Point mutants of a nanobody against kyphoscoliosis peptidase-like isoform X1

The nanobody covered a largely helical surface, bordered by loops, on kyphoscoliosis peptidase-like isoform X1 from Neognathae (the sequence may represent a single domain). All structures and outcomes here came from computation, and no affinity was measured.

Target sequence: MSVQAIVPLITAKSQSKLEMVRAIWFWLCHNIEYDVDGFLGLSEKIHMPEQVLQTGRAVCSGYAHLCCEMCREAGLSSVEIPGFSRGPCARGGRQCQQQKSSHMWNAVQLEGQWWFLDACWGAGTVDTESRLFVPRHDDFFFLTDPEHFIETHWPEDPAWQLLQPSISREDFEQRVFKTSEFFRLQLCLLSPNTSLLRTGK

Starting nanobody (VHH, 118 residues): QVQLQESGGGLVQAGGSLRLSCAASGTDGFINFMGWYRQAPGKEREFVATIGFLGRTNYADSVKGRFTISRDNAKNTVYLQMNSLKPEDTAVYYCAVGVITTGARTYWGQGTQVTVSS

Predicted complex (target, then binder):
Amino acid sequence: MSVQAIVPLITAKSQSKLEMVRAIWFWLCHNIEYDVDGFLGLSEKIHMPEQVLQTGRAVCSGYAHLCCEMCREAGLSSVEIPGFSRGPCARGGRQCQQQKSSHMWNAVQLEGQWWFLDACWGAGTVDTESRLFVPRHDDFFFLTDPEHFIETHWPEDPAWQLLQPSISREDFEQRVFKTSEFFRLQLCLLSPNTSLLRTGK
Amino acid sequence: QVQLQESGGGLVQAGGSLRLSCAASGTDGFINFMGWYRQAPGKEREFVATIGFLGRTNYADSVKGRFTISRDNAKNTVYLQMNSLKPEDTAVYYCAVGVITTGARTYWGQGTQVTVSS
């Protein structure tokens, strides 16, 4: 199965570029699993789109490469962005030791504006004890606002921060780590509690 | 509108078998994946098994070799054959179906209780 075969199938009902990029990202998150053995150096990393499609596995660059190829097939303007990421602390709180690793993700242009995508982090996590991929879909990494995305993703090229002004490596490293759950909880707290107030509870 | 009909849960003794099924209807969208998750009391919902568009299956380590996922594309139905059941498999099992239409999202069943007595 090729990109040229898959993209028309998954975008058949899409009526906009936004809906096409959603279809592509959602497909990647649920059809590709992380290449833990390649990440750990136990095998060759699976990062080329043909290999990713053949095996159903990818390291972060494989997700980014395939995402970019699928977006191109759909007629979307997209890029691959190399950089570094930082994950959640193993213990949290005052004993937190931040994890940093090289990473790759995407941006897509919609109506003249760039938005970030991370299909790798959207697909799941790696369990640190078992060293296994754990599928866990996370919509936070779909079209993420640059001001939120910078909390975990540092691009090699500062132009791809999409911030004005851009931040320094030192500022990035000194920031308090925030998970996607933190941002989702803020959205939940902003949800109206009006049904309770309107009923007089 | 996507509707999911789950069946096959129940009470079974350790070492026994159950077969869950979940039929998806109400859409002509692309079915991206079908799968099963479970939630035991006081625990977070956890992954059990999925079967993707390309027919690739994925299993949680705790169920590999005992559970088998399959799908019937003509009926848009996913099955979970659960063999050699253990008390720790006791949970509410949820069908999950990823559908791509104008948008893309996961739909969840109402859940079916599986209880494995020791």
């Amino acid at each position: 199965m090729s990109v040229q075969a898959i993209v028309p199938l998954i975008t058949a009902k899409s009526q906009s570029k936004l809906e096409m990029v959603r279809a592509i990202w959602f497909w990647l998150c649920h059809n590709i699993e992380y290449d833990v053995d390649g990440f750990l150096g136990l095998s060759e990393k699976i990062h080329m789109p043909e290999q990713v499609l053949q095996t159903g596995r990818a390291v972060c660059s494989g997700y980014a490469h395939l995402c970019c190829e699928m977006c191109r097939e759909a007629g979307l303007s997209s890029v691959e962005i190399p950089g570094f990421s930082r994950g959640p602390c193993a213990r949290g709180g005052r004993q937190c030791q931040q994890q940093k690793s090289s990473h790759m993700w995407n941006a897509v242009q919609l109506e003249g504006q760039w938005w970030f995508l991370d299909a790798c982090w959207g697909a799941g996590t790696v369990d640190t004890e078992s060293r296994l991929f754990v599928p866990r879909h996370d919509d936070f990494f779909f079209l993420t606002d640059p001001e939120h995305f910078i909390e975990t993703h540092w691009p090699e090229d500062p132009a791809w921060q999409l911030l004005q002004p851009s931040i320094s490596r030192e500022d990035f490293e000194q920031r308090v780590f925030k998970t996607s759950e933190f941002f989702r909880l803020q959205l939940c707290l902003l949800s109206p509690n009006t049904s309770l107030l309107r009923t007089g509870k | 509108q996507v509707q999911l009909q789950e069946s096959g849960g129940g009470l079974v003794q350790a070492g026994g078998s159950l077969r869950l099924s979940c039929a998806a209807s109400g859409t002509d969208g692309f079915i991206n994946f079908m799968g099963w998750y479970r939630q035991a009391p006081g625990k977070e919902r956890e992954f059990v098994a999925t079967i993707g568009f390309l027919g690739r299956t994925n299993y949680a380590d705790s169920v590999k070799g005992r559970f088998t996922i399959s799908r019937d594309n003509a009926k848009n139905t996913v099955y979970l054959q659960m063999n050699s059941l253990k008390p720790e498999d006791t949970a509410v099992y949820y069908c999950a179906v990823g559908v791509i239409t104008t948008g893309a999202r996961t739909y969840w069943g109402q859940g079916t209780q599986v209880t494995v007595s020791s």

Residues were numbered sequentially along each chain, not by an antibody scheme. Every mutation was made in the binder, and each mutant was compared with the baseline, the best design up to that point.

1. R56->Y replaced a CDR2 arginine that hydrogen-bonded to the backbone of target L53 and Q54 and lay against target T55 and G56. In terms of predicted binding, this was a large step backward from the baseline. The mutant could not be placed reliably on the target. Arginine can donate hydrogen bonds to several backbone carbonyls at once, which a single tyrosine hydroxyl probably could not match.

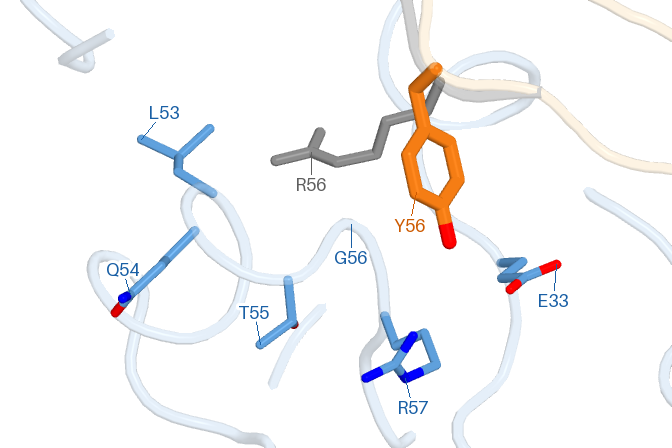
R56->Y overlaid on the earlier pose near target L53, Q54, T55 and G56, with the old side chain gray, the new one orange and target residues blue. Only one of the repeated predictions is pictured each time, with dashes for its possible hydrogen bonds; some don't hold up in repeat predictions, and the text doesn't count them.

2. F33->S altered a CDR1 phenylalanine that rested on target F26 and H30. With this mutation, the binder's modelled hold on the target loosened sharply. No dependable binding mode emerged, likely because a small polar side chain left both target rings without their packing partner.

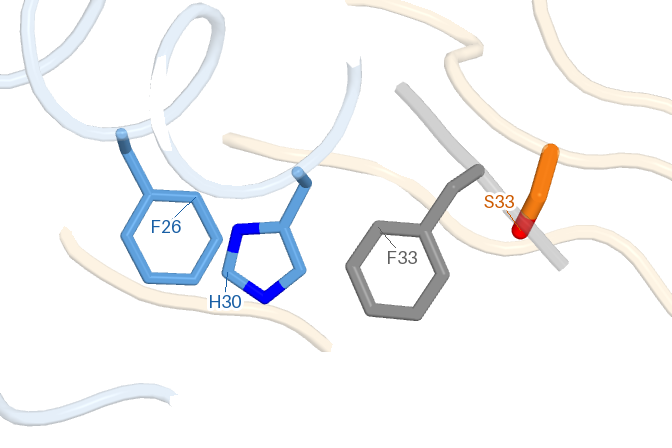
F33->S beside target F26 and H30.

3. R56->D put an acid in place of the arginine that bonded to the target backbone at L53 and Q54. The predicted interaction suffered severely, and the binder's position became uncertain. Aspartate is short and, when charged, donates no side-chain hydrogen bonds, so it presumably failed as tyrosine had and may also have repelled the carbonyl oxygens.

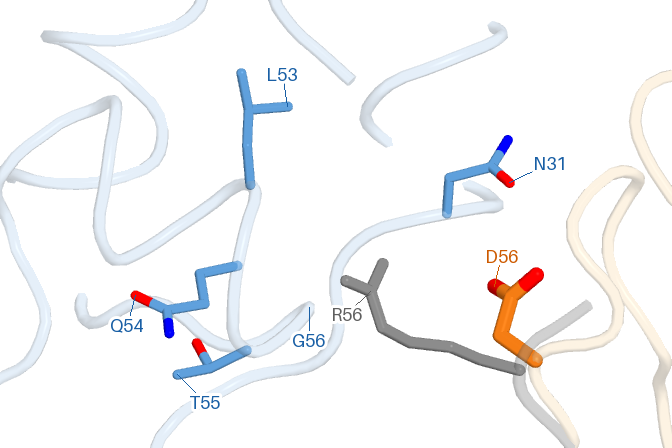
R56->D overlaid on the earlier pose near target L53, Q54, T55 and G56.

4. I100->L changed a CDR3 residue nestled against target I10, A23 and F26. For computed binding, this was a clear step backward. Leucine reached the same three residues, but the salt bridge from binder D28 to target K13 disappeared, as did the contact of binder T102 with target Q15. Moving the side-chain branch may have shifted the binder slightly despite preserving hydrophobicity.

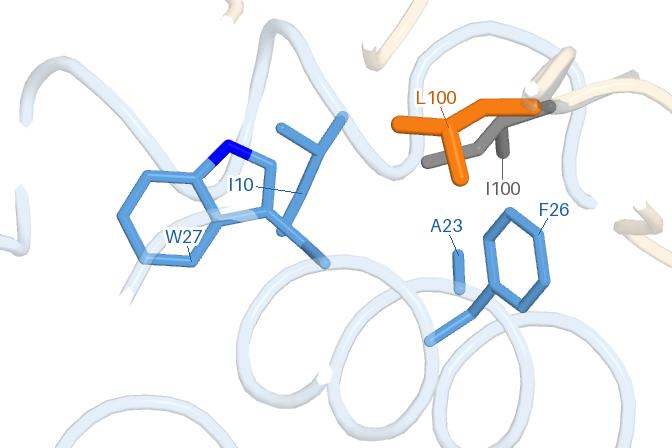
I100->L among target I10, A23, F26 and W27.

5. F53->L replaced a CDR2 ring that touched target M1, at a position whose backbone hydrogen-bonded to target N31. The binder's hold was predicted to loosen. Leucine kept that bond and met target L9 and W27 instead of M1. Elsewhere, binder D28 lost its salt bridge and binder N32 lost its hydrogen bond to the backbone of target F26. The shorter, branched side chain perhaps fitted only at its neighbors' expense.

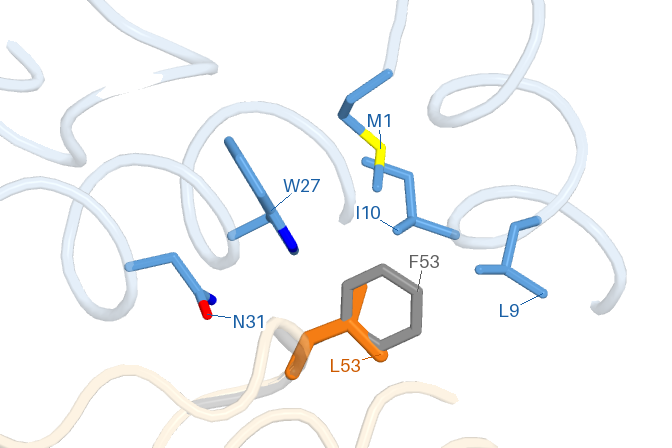
F53->L near target M1, L9, W27 and N31.

6. L54->F enlarged a CDR2 residue in contact with target M1. The computed interaction suffered heavily, and no credible arrangement of the complex was found. A rigid ring may have been too bulky here, although the one original contact gave little basis for an explanation.

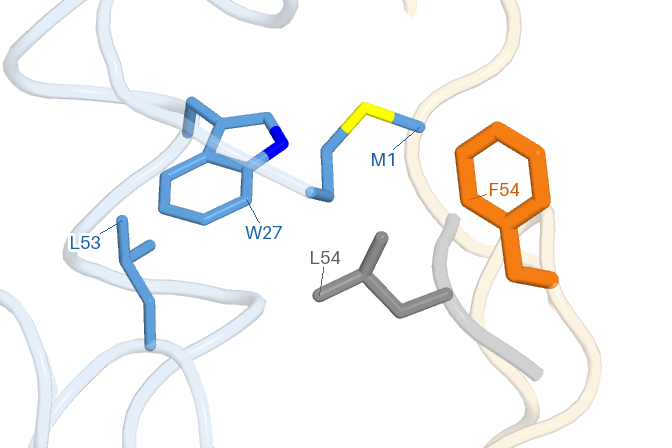
L54->F overlaid on the earlier pose near target M1, W27 and L53.

7. F53->I again removed the ring next to target M1, at the position bonded through its backbone to target N31. In predicted binding, the mutant fell behind the baseline. Isoleucine touched only target W27, the backbone bond to N31 was gone, and binder N32 no longer bonded to the backbone of target F26. As with leucine, a branched side chain seemed to fit poorly, however hydrophobic.

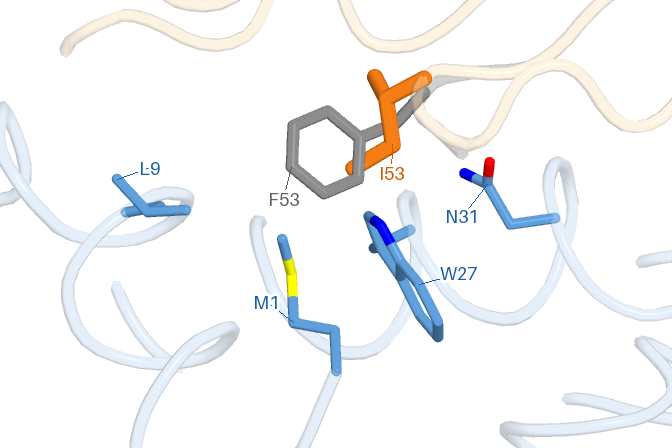
F53->I near target M1, L9, W27 and N31.

8. F30->S removed a CDR1 ring that lay across target L9, I10 and W27. The expected hold on the target became much looser, and the model gave no trustworthy placement. Serine was probably too small and polar to cover this hydrophobic patch.

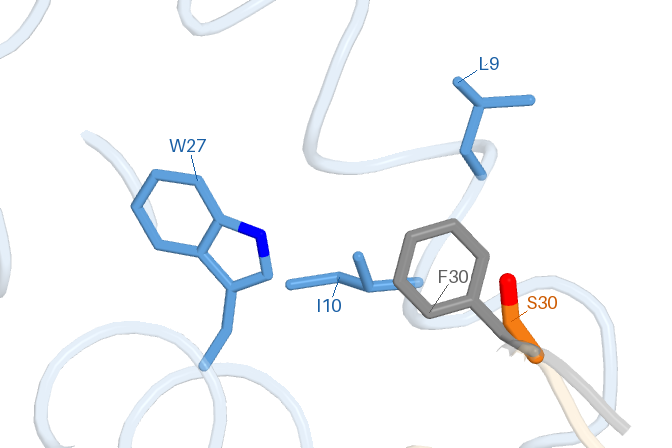
F30->S overlaid on the earlier pose near target L9, I10 and W27.

9. T106->W changed a CDR3 threonine that only grazed target F26 and H30. The modelled interaction suffered greatly, leaving the complex without a well-defined geometry. Light contact need not mean spare room, and the indole may have crowded the interface or disturbed the loop.

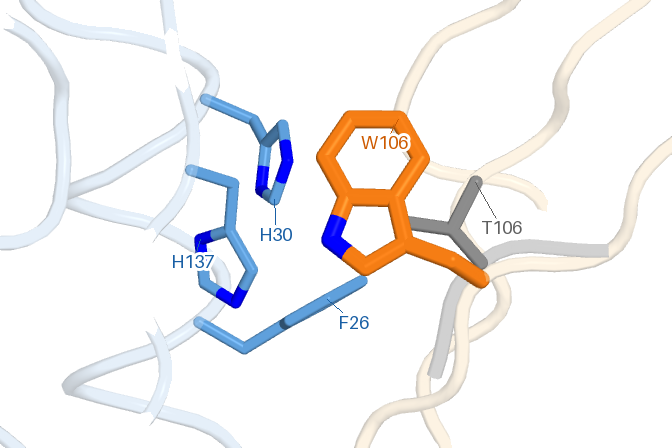
T106->W overlaid on the earlier pose near target F26, H30 and H137.

10. G52->N added a side chain to a CDR2 glycine in marginal contact with target N31. In terms of computed binding, this was a major setback. The binder could not be docked with any certainty. Glycine may have been needed to allow a close approach, or to give the loop its backbone shape.

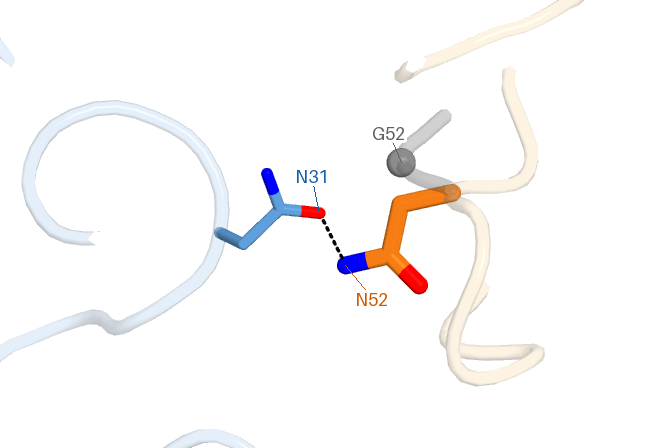
G52->N beside target N31.

11. F53->R introduced a charge where the baseline residue touched target M1 and bonded through its backbone to target N31. The predicted hold loosened drastically, with no convincing placement of the binder. The nearby target side chains M1, L9 and W27 were nonpolar and probably offered little compensation for stripping water from a guanidinium group.

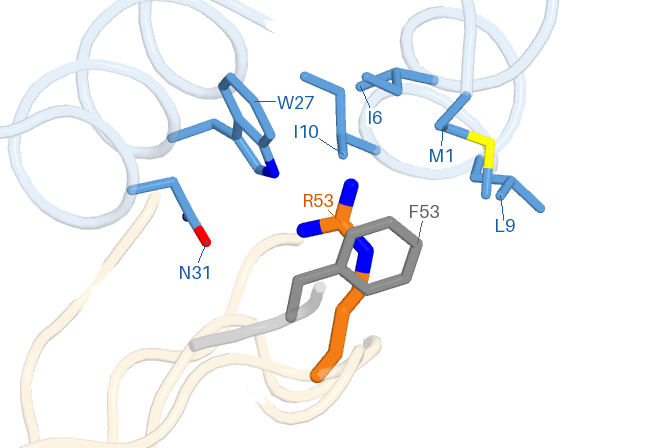
F53->R overlaid on the earlier pose near target M1, I6, L9, I10, W27 and N31.

12. N58->Y replaced a CDR2 asparagine that hydrogen-bonded to target E33. The interaction was predicted to benefit, and this mutant became the baseline. Tyrosine leaned against E33 and formed a hydrogen bond to the backbone of target N31. The gain plausibly came from adding a broad packing surface while still supplying a polar contact.

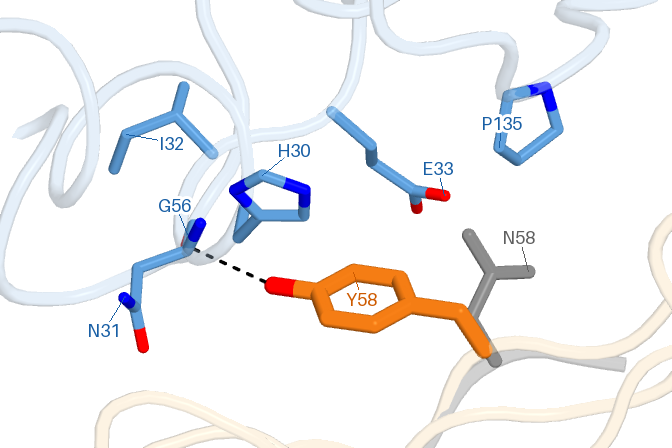
N58->Y near target H30, N31, I32 and E33.

13. R105->T, made on the baseline carrying Y58, changed a CDR3 arginine that just brushed target F26. For modelled binding, this was a large step backward. Threonine made no consistent contact with the target. Binder F30 gained a contact with target W27, while binder R56 lost its hydrogen bond to the backbone of target L53. These small shifts did not explain so large a decline.

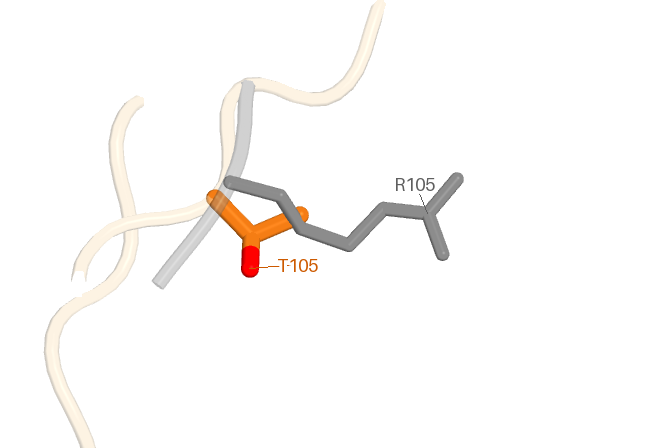
R105->T with the old binder overlaid on the new pose and no target residue close enough to be drawn.

14. F33->A cut the ring resting on target F26 and H30 back to a methyl group. The computed hold on the target loosened greatly, and no reliable complex was obtained. Since nonpolar alanine fared like serine, loss of the ring was a likelier cause than added polarity.

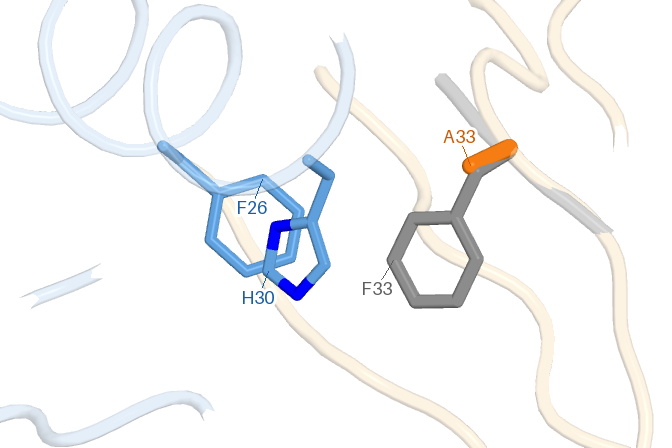
F33->A overlaid on the earlier pose beside target F26 and H30.

15. F53->M replaced a ring that, in the current baseline, contacted target M1, L9 and W27, with a backbone hydrogen bond to target N31. The predicted interaction benefited, and the mutation was carried forward alongside Y58. Methionine kept all these contacts and also reached target I6, although binder F30 no longer touched target L9. Its flexible, unbranched, uncharged chain probably followed the hydrophobic surface better than the other residues tried, though these had been tested without Y58.

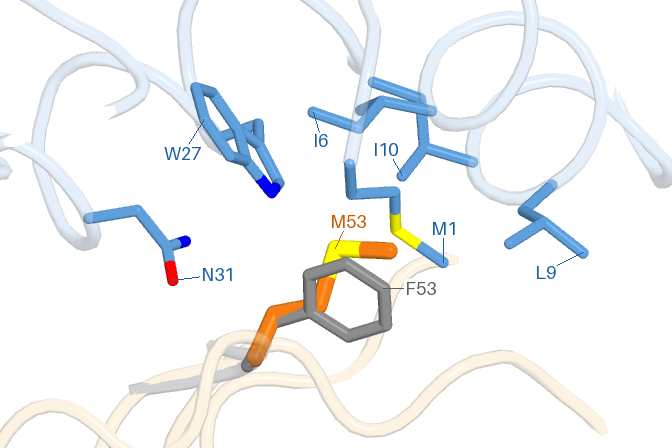
F53->M among target M1, I6, L9, I10, W27 and N31.

16. T106->S removed a methyl group from the threonine that skimmed target F26 and H30. In terms of predicted binding, the mutant fell far below the baseline. Serine made the same faint contacts, and the salt bridge between binder D28 and target K13 was lost. The contacts hardly accounted for the size of the effect. With both a larger and a smaller residue disfavored, threonine may have helped to maintain the shape of CDR3.

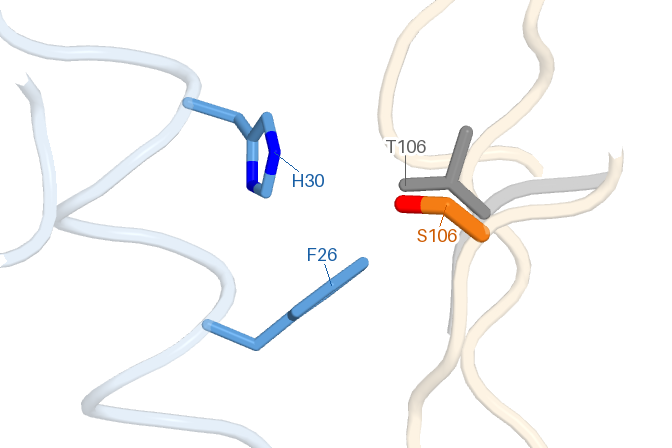
T106->S beside target F26 and H30.

17. F33->Y added a hydroxyl to the ring lying on target F26 and H30. The binder's modelled hold was essentially unchanged, and the baseline was retained. Tyrosine preserved both contacts, consistent with a need for an aromatic ring. Binder D28 lost its salt bridge to target K13 and binder L54 lost contact with target W27, which suggested that loss of the bridge alone did not explain the earlier declines.

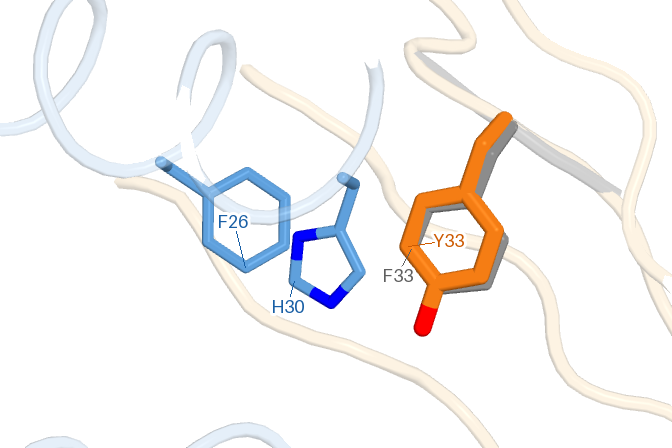
F33->Y beside target F26 and H30.

The best design overall was F53->M + N58->Y. It was predicted to bind better than the starting nanobody, and its interface was modelled with confidence.

Final sequence: QVQLQESGGGLVQAGGSLRLSCAASGTDGFINFMGWYRQAPGKEREFVATIGMLGRTYYADSVKGRFTISRDNAKNTVYLQMNSLKPEDTAVYYCAVGVITTGARTYWGQGTQVTVSS

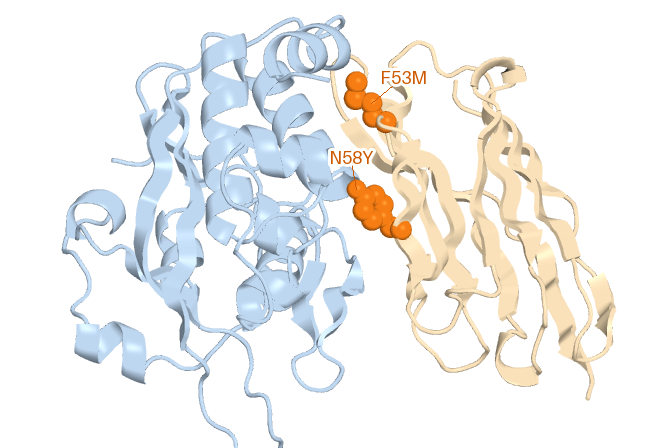
The final complex, with the target pale blue, the binder pale orange and the side chains of M53 and Y58 as orange spheres.

The predictions favored a binder that covered the target's hydrophobic patch of M1, I6, L9, I10, A23, F26 and W27 with closely fitting side chains. On the binder, this meant phenylalanine at 30, phenylalanine or tyrosine at 33 against target F26 and H30, flexible methionine at 53, leucine at 54 and isoleucine at 100. Along the polar edge, they favored hydrogen bonds to the target backbone, from binder R56 to target L53, Q54 and T55, and from binder Y58 to target N31. Binder N32 and A104 also bonded to target F26 and R22, respectively, but were not varied.

The predictions disfavored small residues at binder positions 30 and 33, branched aliphatic residues or arginine at 53, a ring at 54, tyrosine or aspartate at 56, and leucine at 100. They also favored keeping binder G52, R105 and T106, where every replacement tried was costly even though the original residues scarcely contacted the target.